# Mutating an antibody Fv against a Mirini MATH domain protein

The target, a MATH domain-containing protein from Mirini (possibly just one domain of it): MEFLDYTWILTSKDLVESNQTLRSLSFRADTHGNLNATWFLKLYPKGHEGAEEGFCPIYLMCEETNIYPLEVSYFFTLTNRNAPENIVAKDTNVFEAGRGWGTQKLIELPRVLNPENGFLQRGRIYIKTELSYTLQKQTKWPVRPTAT

The starting Fv: VH: DVQLQESGPSLVKPSQTLSLTCSVTGDSIDIDHVSWIRKFPGNRLEYMGYVLDSGKTYYNPSLKSRISITRDTSKNQYYLDLNSVTTEDTATYYCANLVGDYWGQGTLVTVSA VL: DIVLTQSPATLSVTPGNSVSLSCRASQSVRSGLHWYQQKSHESPRLLIKAASQSVSGIPSRFSGSGSGTDFTLSINSVETEDFGMYFCQQPSSPPRTFGGGTKLEIK

Here is the predicted structure of the unmutated complex.
């Protein structure tokens, strides 16, 4: 089983003033096996067709992978100043290059933009994404230790 | 209601550049990576190349320096340029998302003097 | 390049019978193999992804199996609308490649 996390930091201006989808930097785990998968996050600050009004849908996108199929369990955490008030969305899906999966209800824009609700910290919001997966040919390599 | 539509000339002369446009309408999270595929007479399919959401491209080595795939995300358009064509480039050209569940209807391009 | 070899090249079948189409890869693609159908004057249609995963809107009579280098598309109780070309395609190792196709025709 391999584990990966990534924190995407956005400003309130990113959420309010963007007319296009937002894309995070690409990220991937260090691996010593045969896996090579690259990910990014995609966010719709203005929503998309089929999305509930007032929400910014967010998706985990598979940019590239050398493993097919790639079953991934993922968490999105919208971080609150008070940890018990974090909002978490979790799912498990199969990815391939060009496939994205996500949630439409993690980021409710009016709620997030109100500083009293604790999600906006010094003008920023923090979206933590955690992935885990098991590969058919992979011996389980140790997850790279975090230096923090 | 995702739709891809190929457009461009149906006739190109040998040695010229074949230029096609894929216009994408509708919205899907899976449409940001776009591929070009062609079908030759005789029902042989060739995956020509693709462009990722990041702008990174992958080309079939058989097409090497002749192919260029570009995009204009503000217009939701993707472009195929194939240089120095010969009659062997006569084919039906398709654009599709990389996952392969959305395809254009295809456009026949004939290379003839 | 990964070469995908499909057999047979042509398969004649009476509607109502079941058939299996073969795709063999020149090297392992694990489960990374797609199956497409293409009828005359239509775009390819994705039938099966990742060797055996169903695709929304595809009749349940289509199924896929295999891993590594040997893959099979099965059509249980062929219907008249199933006649046409069938291609396998590997998305895992650049360049992406298609098989040469199997023509399914009425016997």
């Amino acid at each position: 089983m391999e584990f990966l996390d990534y924190t995407w930091i956005l400003t309130s201006k990113d959420l309010v003033e963007s007319n296009q989808t937002l894309r995070s930097l690409s990220f991937r785990a260090d691996t010593h096996g045969n896996l090579n998968a690259t990910w990014f996050l995609k966010l719709y600050p203005k929503g998309h067709e089929g999305a509930e009004e007032g929400f910014c849908p967010i998706y985990l996108m598979c940019e590239e992978t050398n493993i097919y199929p790639l079953e991934v369990s993922y968490f999105f955490t919208l971080t609150n100043r008070n940890a018990p008030e974090n909002i978490v969305a979790k799912d498990t899906n199969v990815f391939e290059a060009g496939r994205g999966w996500g949630t439409q209800k993690l980021i409710e824009l009016p709620r997030v933009l109100n500083p009293e609700n604790g999600f906006l910290q010094r003008g920023r919001i923090y979206i933590k994404t955690e992935l885990s997966y098991t590969l058919q040919k992979q011996t389980k390599w140790p997850v790279r230790p975090t230096a923090t | 209601d995702v739709q891809l539509q190929e457009s461009g000339p149906s006739l190109v002369k040998p040695s010229q550049t074949l230029s096609l446009t894929c216009s994408v309408t509708g919205d899907s999270i899976d449409i940001d990576h776009v591929s070009w595929i062609r079908k030759f007479p005789g029902n042989r399919l060739e995956y020509m190349g693709y462009v990722l959401d990041s702008g990174k491209t992958y080309y079939n080595p058989s097409l090497k320096s002749r192919i260029s795939i570009t995009r204009d995300t503000s217009k939701n358009q993707y472009y195929l340029d194939l240089n120095s064509v010969t009659t062997e480039d006569t084919a039906t050209y398709y654009c599709a998302n990389l996952v392969g569940d959305y395809w254009g209807q295809g456009t026949l391009v004939t290379v003839s003097a | 390049d990964i070469v995908l070899t499909q057999s047979p090249a042509t398969l004649s079948v009476t509607p109502g019978n079941s058939v299996s189409l073969s795709c063999r890869a020149s090297q392992s693609v694990r489960s990374g193999l797609h199956w497409y159908q293409q009828k005359s004057h239509e775009s390819p249609r994705l039938l099966i992804k990742a060797a055996s995963q169903s695709v929304s809107g595809i009749p349940s009579r289509f199924s896929g199996s295999g891993s590594g280098t040997d893959f099979t598309l099965s059509i249980n109780s062929v219907e008249t609308e199933d006649f046409g070309m069938y291609f396998c395609q590997q998305p895992s190792s650049p360049p992406r490649t298609f098989g040469g196709g199997t023509k399914l025709e009425i016997k």

The site spans strands bearing Phe40, Lys42, Tyr59, Met61, Glu63, Glu64 and Gly98 to Gly100, and loops bearing Arg23, Tyr44, Ile67 to Pro69, Glu96 and Ala97. Binder residues are marked HC (heavy chain) or LC (light chain); unmarked residues are the target's. Numbering runs sequentially along each chain, without an antibody scheme.

All structures and binding changes here are computed, not measured. Each round mutates the incumbent, the best design so far, and is compared with it.

## Round 1: proline in place of HC Leu98, leucine in place of LC Gly32, glutamine in place of LC Ser92

HC Leu98 (CDR-H3) rests against Ala97. LC Gly32 (CDR-L1) and LC Ser92 (CDR-L3) graze Tyr68, the serine also Asn66. Should I expect predicted binding to stay intact, or change?

Prediction: It changes, much for the worse, and the model cannot place the binder reliably. Proline may distort its loop, or the larger side chains may crowd Tyr68.

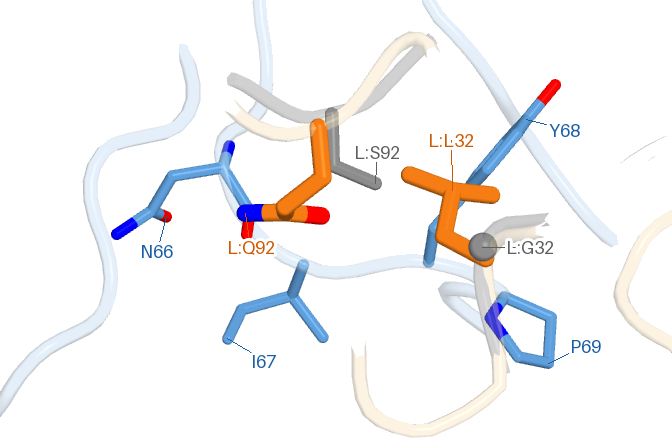
Glutamine in place of LC Ser92 and leucine in place of LC Gly32, overlaid on the earlier pose near Asn66 to Pro69, with old side chains gray, new ones orange and target residues blue. Each close-up shows one of several predicted models, with close polar atoms joined by dashes; the text counts only contacts that most of the models share.

## Round 2: methionine in place of HC Asp27, glutamate in place of HC Asp101

HC Asp27 (CDR-H1) brushes Tyr44, His48 and Glu49, while HC Asp101 (CDR-H3) forms a salt bridge with Arg99. What's the modelled binding outcome?

Prediction: A reduction. The methionine finds no lasting partner and the glutamate only skims Arg99. The pose shifts, trading several contacts for others. Keeping a charge evidently need not keep a salt bridge, perhaps because reach matters too.

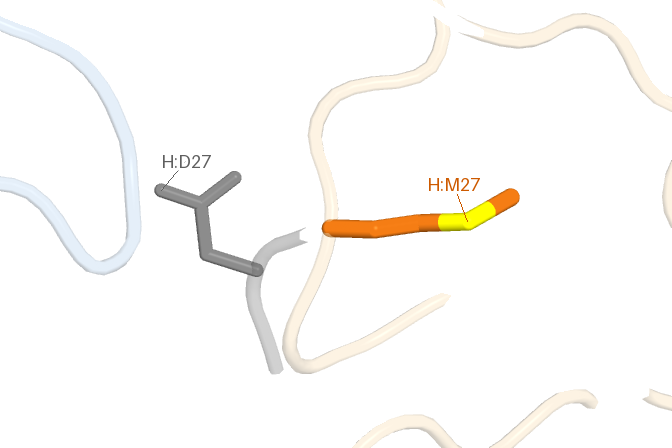
Methionine in place of HC Asp27, with the old binder overlaid on the new pose and no target residue near enough to draw.

## Round 3: isoleucine in place of HC Ser54, histidine in place of LC Ser31

HC Ser54 (CDR-H2) hydrogen-bonds to Glu63, and LC Ser31 (CDR-L1) lies against Pro69. Is this variant predicted to bind more tightly than the incumbent?

Prediction: No; binding is far weaker, with no dependable pose. Isoleucine lacks the hydroxyl that suits Glu63, though the histidine may share the blame.

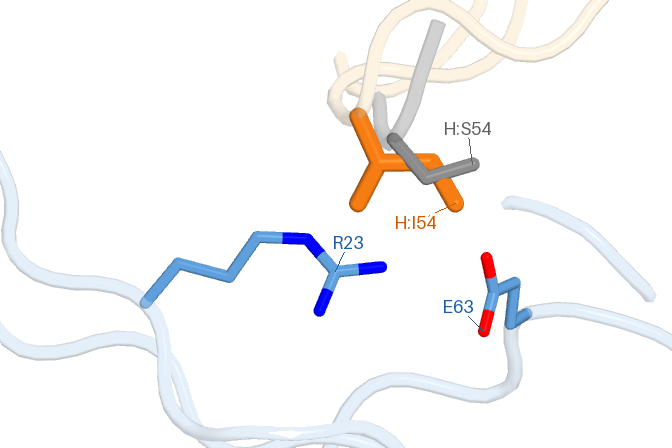
Isoleucine in place of HC Ser54, overlaid on the earlier pose beside Arg23 and Glu63.

## Round 4: threonine in place of LC Val29, glutamate in place of LC Ser31

In CDR-L1, LC Val29 just reaches Tyr68 and LC Ser31 meets Pro69. True or false: these mutations change predicted binding very little.

Prediction: False; binding deteriorates sharply and the pose becomes uncertain. Added polarity and charge may suit these two rings poorly.

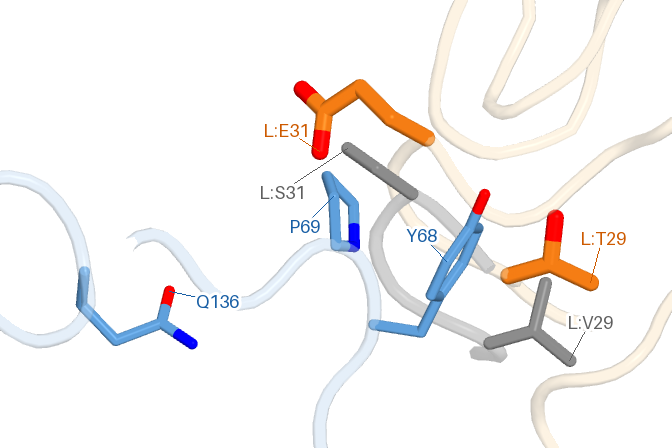
Glutamate in place of LC Ser31 and threonine in place of LC Val29, with Tyr68, Pro69 and Gln136.

## Round 5: tryptophan in place of LC Arg30

LC Arg30 (CDR-L1) leans on Ile67. Should I expect this mutation to preserve modelled binding, or alter it?

Prediction: It alters it, greatly for the worse, leaving no credible pose. A hydrophobic neighbour does not guarantee room for a rigid ring. Arginine's flexibility or charge may matter, but the contacts cannot say which.

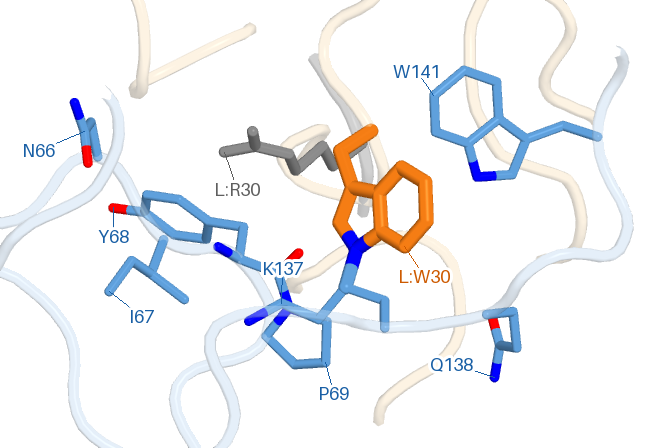
Tryptophan in place of LC Arg30, near Asn66 to Pro69, Lys137, Gln138 and Trp141.

## Round 6: phenylalanine in place of HC Asp53

HC Asp53 (CDR-H2) pairs with Arg23 and touches Phe40. What happens to computed binding?

Prediction: An improvement, and this variant becomes the incumbent. The ring lies against Arg23 and Phe40, while HC Asp32 takes over the salt bridge to Arg23. HC Asp27 gains a hydrogen bond to Tyr44, and HC His33 meets Glu63. Aromatic packing probably suits this spot, especially with a neighbour balancing the arginine's charge.

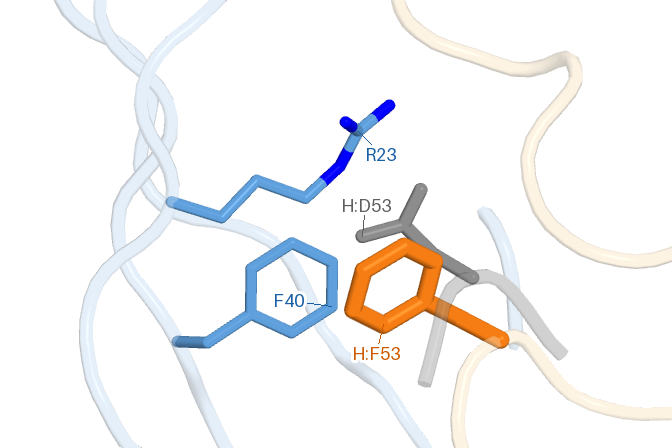
Phenylalanine in place of HC Asp53, with Arg23 and Phe40.

## Round 7: glutamine in place of HC Asp32, tyrosine in place of LC Gly32

HC Asp32 (CDR-H1) bridges to Arg23 and Lys42; LC Gly32 lightly touches Tyr68 and Pro69. Does the model have this variant binding more tightly?

Prediction: No; binding is much weaker, and no trustworthy pose emerges. Glutamine cannot form the salt bridges, and tyrosine may not fit where glycine sits.

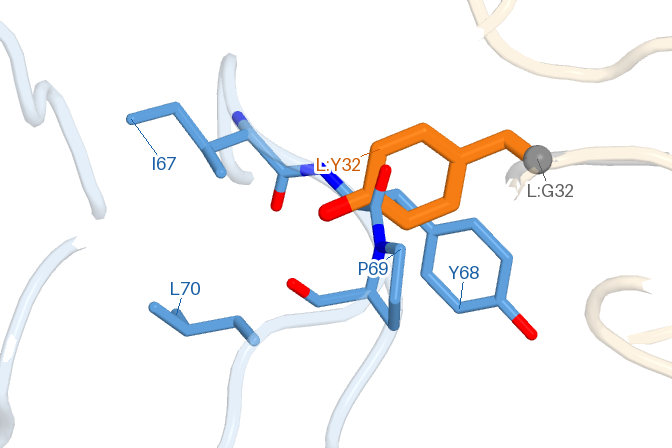
Tyrosine in place of LC Gly32, overlaid on the earlier pose beside Ile67 to Leu70.

## Round 8: valine in place of HC Ile29, asparagine in place of HC Leu52

HC Ile29 (CDR-H1) contacts Tyr59 and Gly100, and its backbone hydrogen-bonds to Lys42. HC Leu52 (CDR-H2) sits against Glu64. True or false: predicted binding hardly moves.

Prediction: False; binding improves, and both mutations carry forward. Valine keeps those contacts and adds Tyr44 and Met61. Asparagine and HC Tyr50 hydrogen-bond to Glu64, while HC Lys56 and HC Tyr58 lose their bonds to it. A snugger hydrophobic fit and a polar partner for glutamate could both contribute.

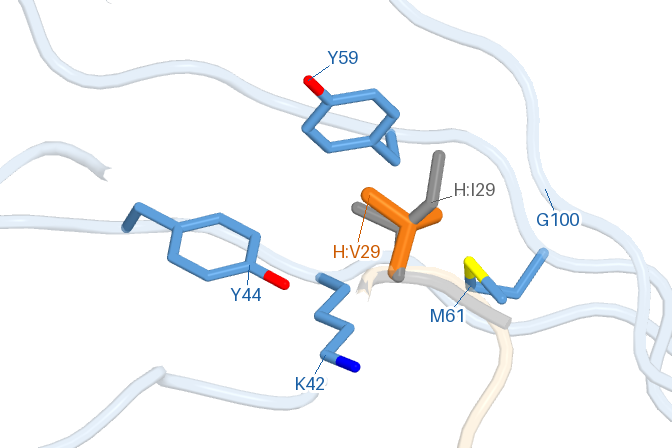
Valine in place of HC Ile29, among Lys42, Tyr44, Tyr59, Met61 and Gly100.

## Round 9: alanine in place of HC Val29, aspartate in place of LC Ser31, alanine in place of LC Gly32

HC Val29 nestles among Tyr44, Tyr59, Met61 and Gly100, while the LC pair borders Tyr68 and Pro69. Should I expect computed binding to hold, or change?

Prediction: It changes, heavily for the worse. LC Asp31 still meets Pro69 and LC Ala32 presses on Tyr68, but HC Ala29 retains only its backbone bond to Lys42. Nearby CDR-H1 contacts also disappear. The vacated hydrophobic patch is a likely cause, though not an isolated one.

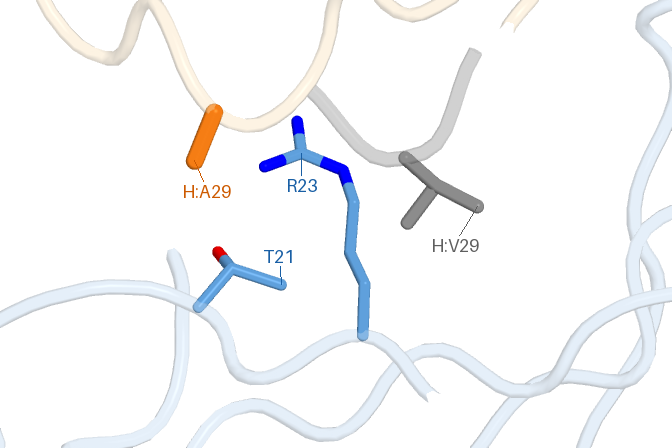
Alanine in place of HC Val29, with the old binder overlaid on the new pose and Thr21 and Arg23 drawn.

## Round 10: arginine in place of HC Asp32, threonine in place of HC Asp101

HC Asp32 pairs with Arg23 and Lys42 and touches Phe40; HC Asp101 pairs with Arg99. What's the predicted effect on binding?

Prediction: A large reduction, without a reliable pose. Both acids facing basic residues are gone, and the new arginine probably meets repulsion.

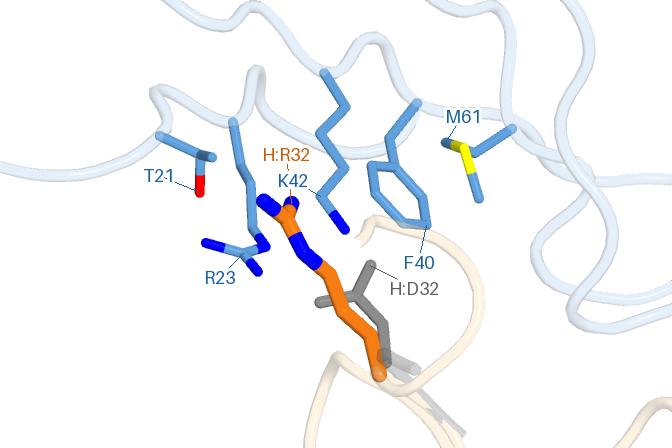
Arginine in place of HC Asp32, overlaid on the earlier pose near Thr21, Arg23, Phe40, Lys42 and Met61.

## Round 11: alanine in place of HC Val99, arginine in place of LC Ser31, arginine in place of LC Pro94

HC Val99 (CDR-H3) covers Glu96, Gly98 and Arg99. LC Ser31 adjoins Pro69, and LC Pro94 (CDR-L3) has no lasting target contact. Is this variant expected to bind more tightly?

Prediction: No, binding is essentially unchanged, so the incumbent stays. LC Arg94 forms a salt bridge with Glu64 and LC Arg31 keeps the Pro69 contact, but the alanine only grazes the target. Gains and losses may cancel.

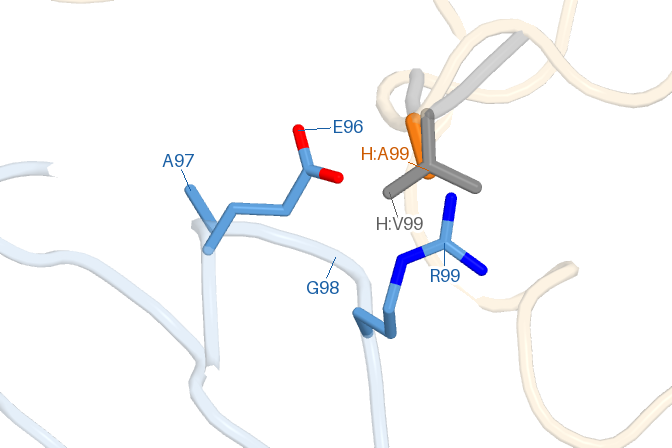
Alanine in place of HC Val99, beside Glu96 to Arg99.

## Round 12: tyrosine in place of HC Phe53, alanine in place of HC Val99

HC Phe53 contacts Arg23, Phe40 and Glu63; HC Val99 contacts Glu96, Gly98 and Arg99. True or false: modelled binding changes very little.

Prediction: True, and neither mutation is kept. Tyrosine stays against Arg23 and Phe40 and hydrogen-bonds to the Ser24 backbone, but HC Ser54 loses its backbone bond to Glu63. The alanine again makes only faint contact. Either aromatic ring seems acceptable at HC 53.

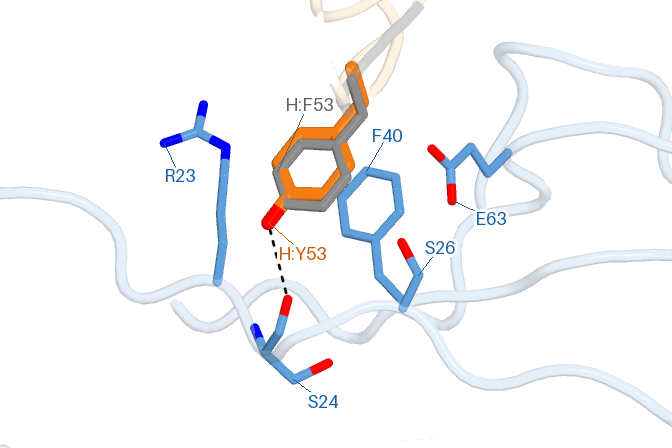
Tyrosine in place of HC Phe53, with Arg23, Ser24, Ser26, Phe40 and Glu63.

## Round 13: alanine in place of HC His33, alanine in place of HC Val99, arginine in place of LC Pro94

HC His33 (CDR-H1) touches Glu63 and Gly98 and hydrogen-bonds to the Glu63 backbone. HC Val99 lies over Glu96, Gly98 and Arg99, while LC Pro94 has no regular partner. Should I expect predicted binding to remain intact, or change?

Prediction: It changes, for the better, and all three mutations join the incumbent. HC Ala33 skims Gly98, HC Ala99 rests on Glu96, and LC Arg94 bridges to Glu64. HC Phe53 gains Met61 and a backbone bond to Arg23, although CDR-H1 loses hydrogen bonds to Lys42 and Tyr44. Removing histidine may let the ring settle deeper, but that mutation is never tested alone.

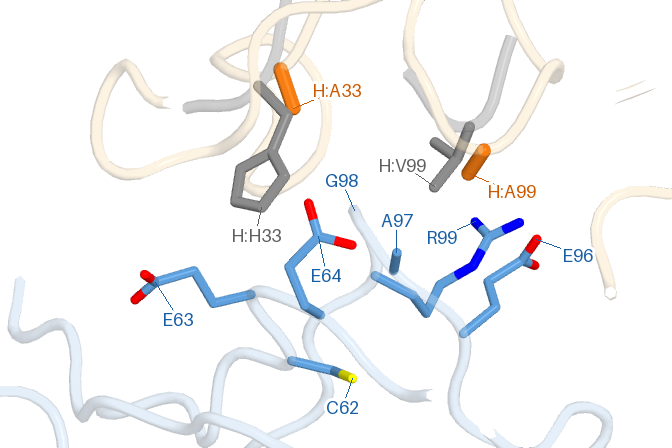
Alanines in place of HC Val99 and HC His33, with Cys62 to Glu64 and Glu96 to Arg99.

## Round 14: aspartate in place of HC Asn52, arginine in place of LC Leu33

HC Asn52 hydrogen-bonds to Glu64, and LC Leu33 (CDR-L1) brushes Tyr68. What's the computed binding outcome?

Prediction: A steep reduction, with the placement left uncertain. Aspartate probably repels Glu64, and arginine may disrupt a position that usually faces the antibody's core.

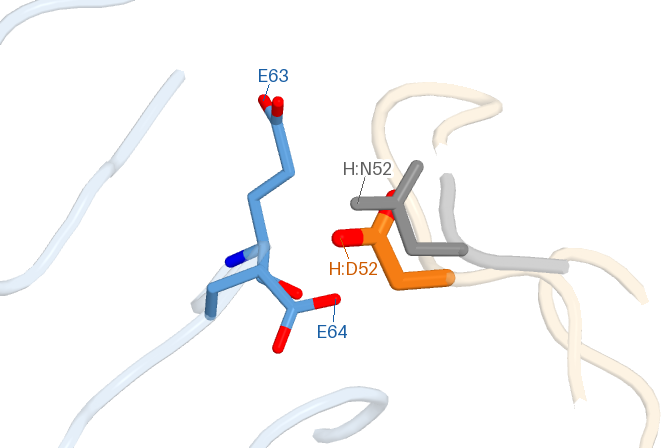
Aspartate in place of HC Asn52, overlaid on the earlier pose beside Glu63 and Glu64.

## Round 15: tryptophan in place of HC Val29, arginine in place of HC Ala99, glutamine in place of HC Asp101

HC Val29 touches Tyr44, Tyr59, Met61 and Gly100. HC Ala99 meets Glu96, and HC Asp101 pairs with Arg99. Is tighter binding predicted?

Prediction: No; binding is far weaker. Tryptophan reaches His48 but gives up Met61 and Gly100. The new arginine adds contacts yet sits near the target's own Arg99, which loses its salt bridges to both HC 101 and HC Asp30. Excess bulk and mismatched charge are plausible causes.

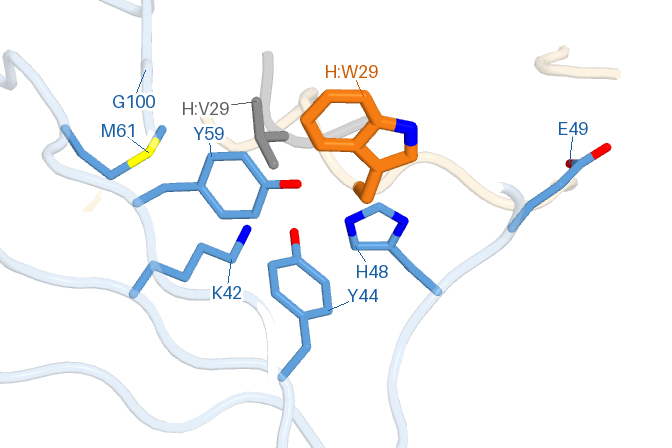
Tryptophan in place of HC Val29, among Lys42, Tyr44, His48, Glu49, Tyr59, Met61 and Gly100.

## Round 16: lysine in place of HC Asn52, glutamate in place of HC Phe53, valine in place of HC Ala99

HC Asn52 bonds to Glu64 and HC Ala99 touches Glu96. HC Phe53 spans Phe40, Met61 to Glu63 and Gly98, with a backbone bond to Arg23. True or false: expected binding barely shifts.

Prediction: False; binding deteriorates severely and no convincing pose remains. Glutamate probably sacrifices the ring's packing while bringing negative charge near Glu63, and lysine may be too long despite its complementary charge.

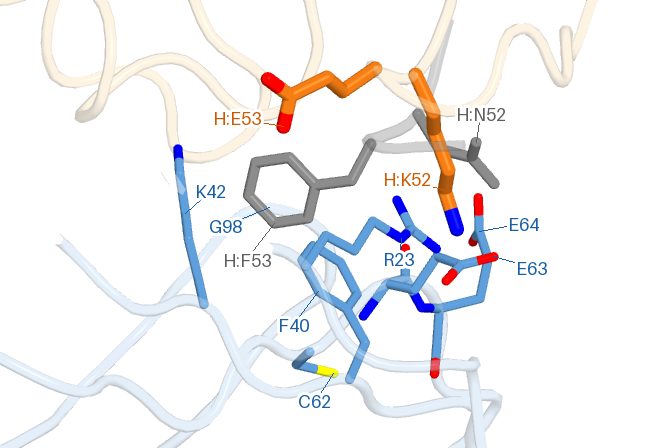
Glutamate in place of HC Phe53 and lysine in place of HC Asn52, overlaid on the earlier pose near Arg23, Phe40, Lys42, Cys62 to Glu64 and Gly98.

## What this target wants

The best design comes from round 13 and carries HC Val29, Ala33, Asn52, Phe53 and Ala99, plus LC Arg94. Its interface is modelled with confidence, and its predicted binding is far better than the starting design's.

Its sequence: VH: DVQLQESGPSLVKPSQTLSLTCSVTGDSVDIDAVSWIRKFPGNRLEYMGYVNFSGKTYYNPSLKSRISITRDTSKNQYYLDLNSVTTEDTATYYCANLAGDYWGQGTLVTVSA VL: DIVLTQSPATLSVTPGNSVSLSCRASQSVRSGLHWYQQKSHESPRLLIKAASQSVSGIPSRFSGSGSGTDFTLSINSVETEDFGMYFCQQPSSRPRTFGGGTKLEIK

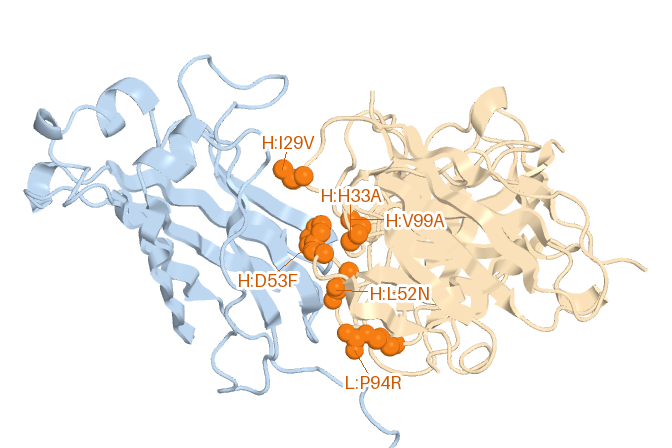
The final complex, target pale blue and binder pale orange, with side chains that differ from the start as orange spheres.

The predictions favor an aromatic ring at HC 53 against Phe40 and Met61, and a medium-sized hydrophobic side chain at HC 29 against Tyr44, Tyr59 and Met61. They favor keeping aspartates at HC 30 and HC 101 for Arg99, and at HC 32 for Lys42. Glu63 and Glu64 are well matched by neutral hydrogen-bond donors at HC 50, 52 and 54, with arginine reaching in from LC 94. Alanines at HC 33 and HC 99 do well in combination with that arginine.

The predictions disfavor tryptophan at LC 30. Less certainly, since these mutations come in groups, they argue against removing those aspartates, charging HC 52 or HC 53, making HC 29 very small or very large, and enlarging LC Gly32 beside Tyr68.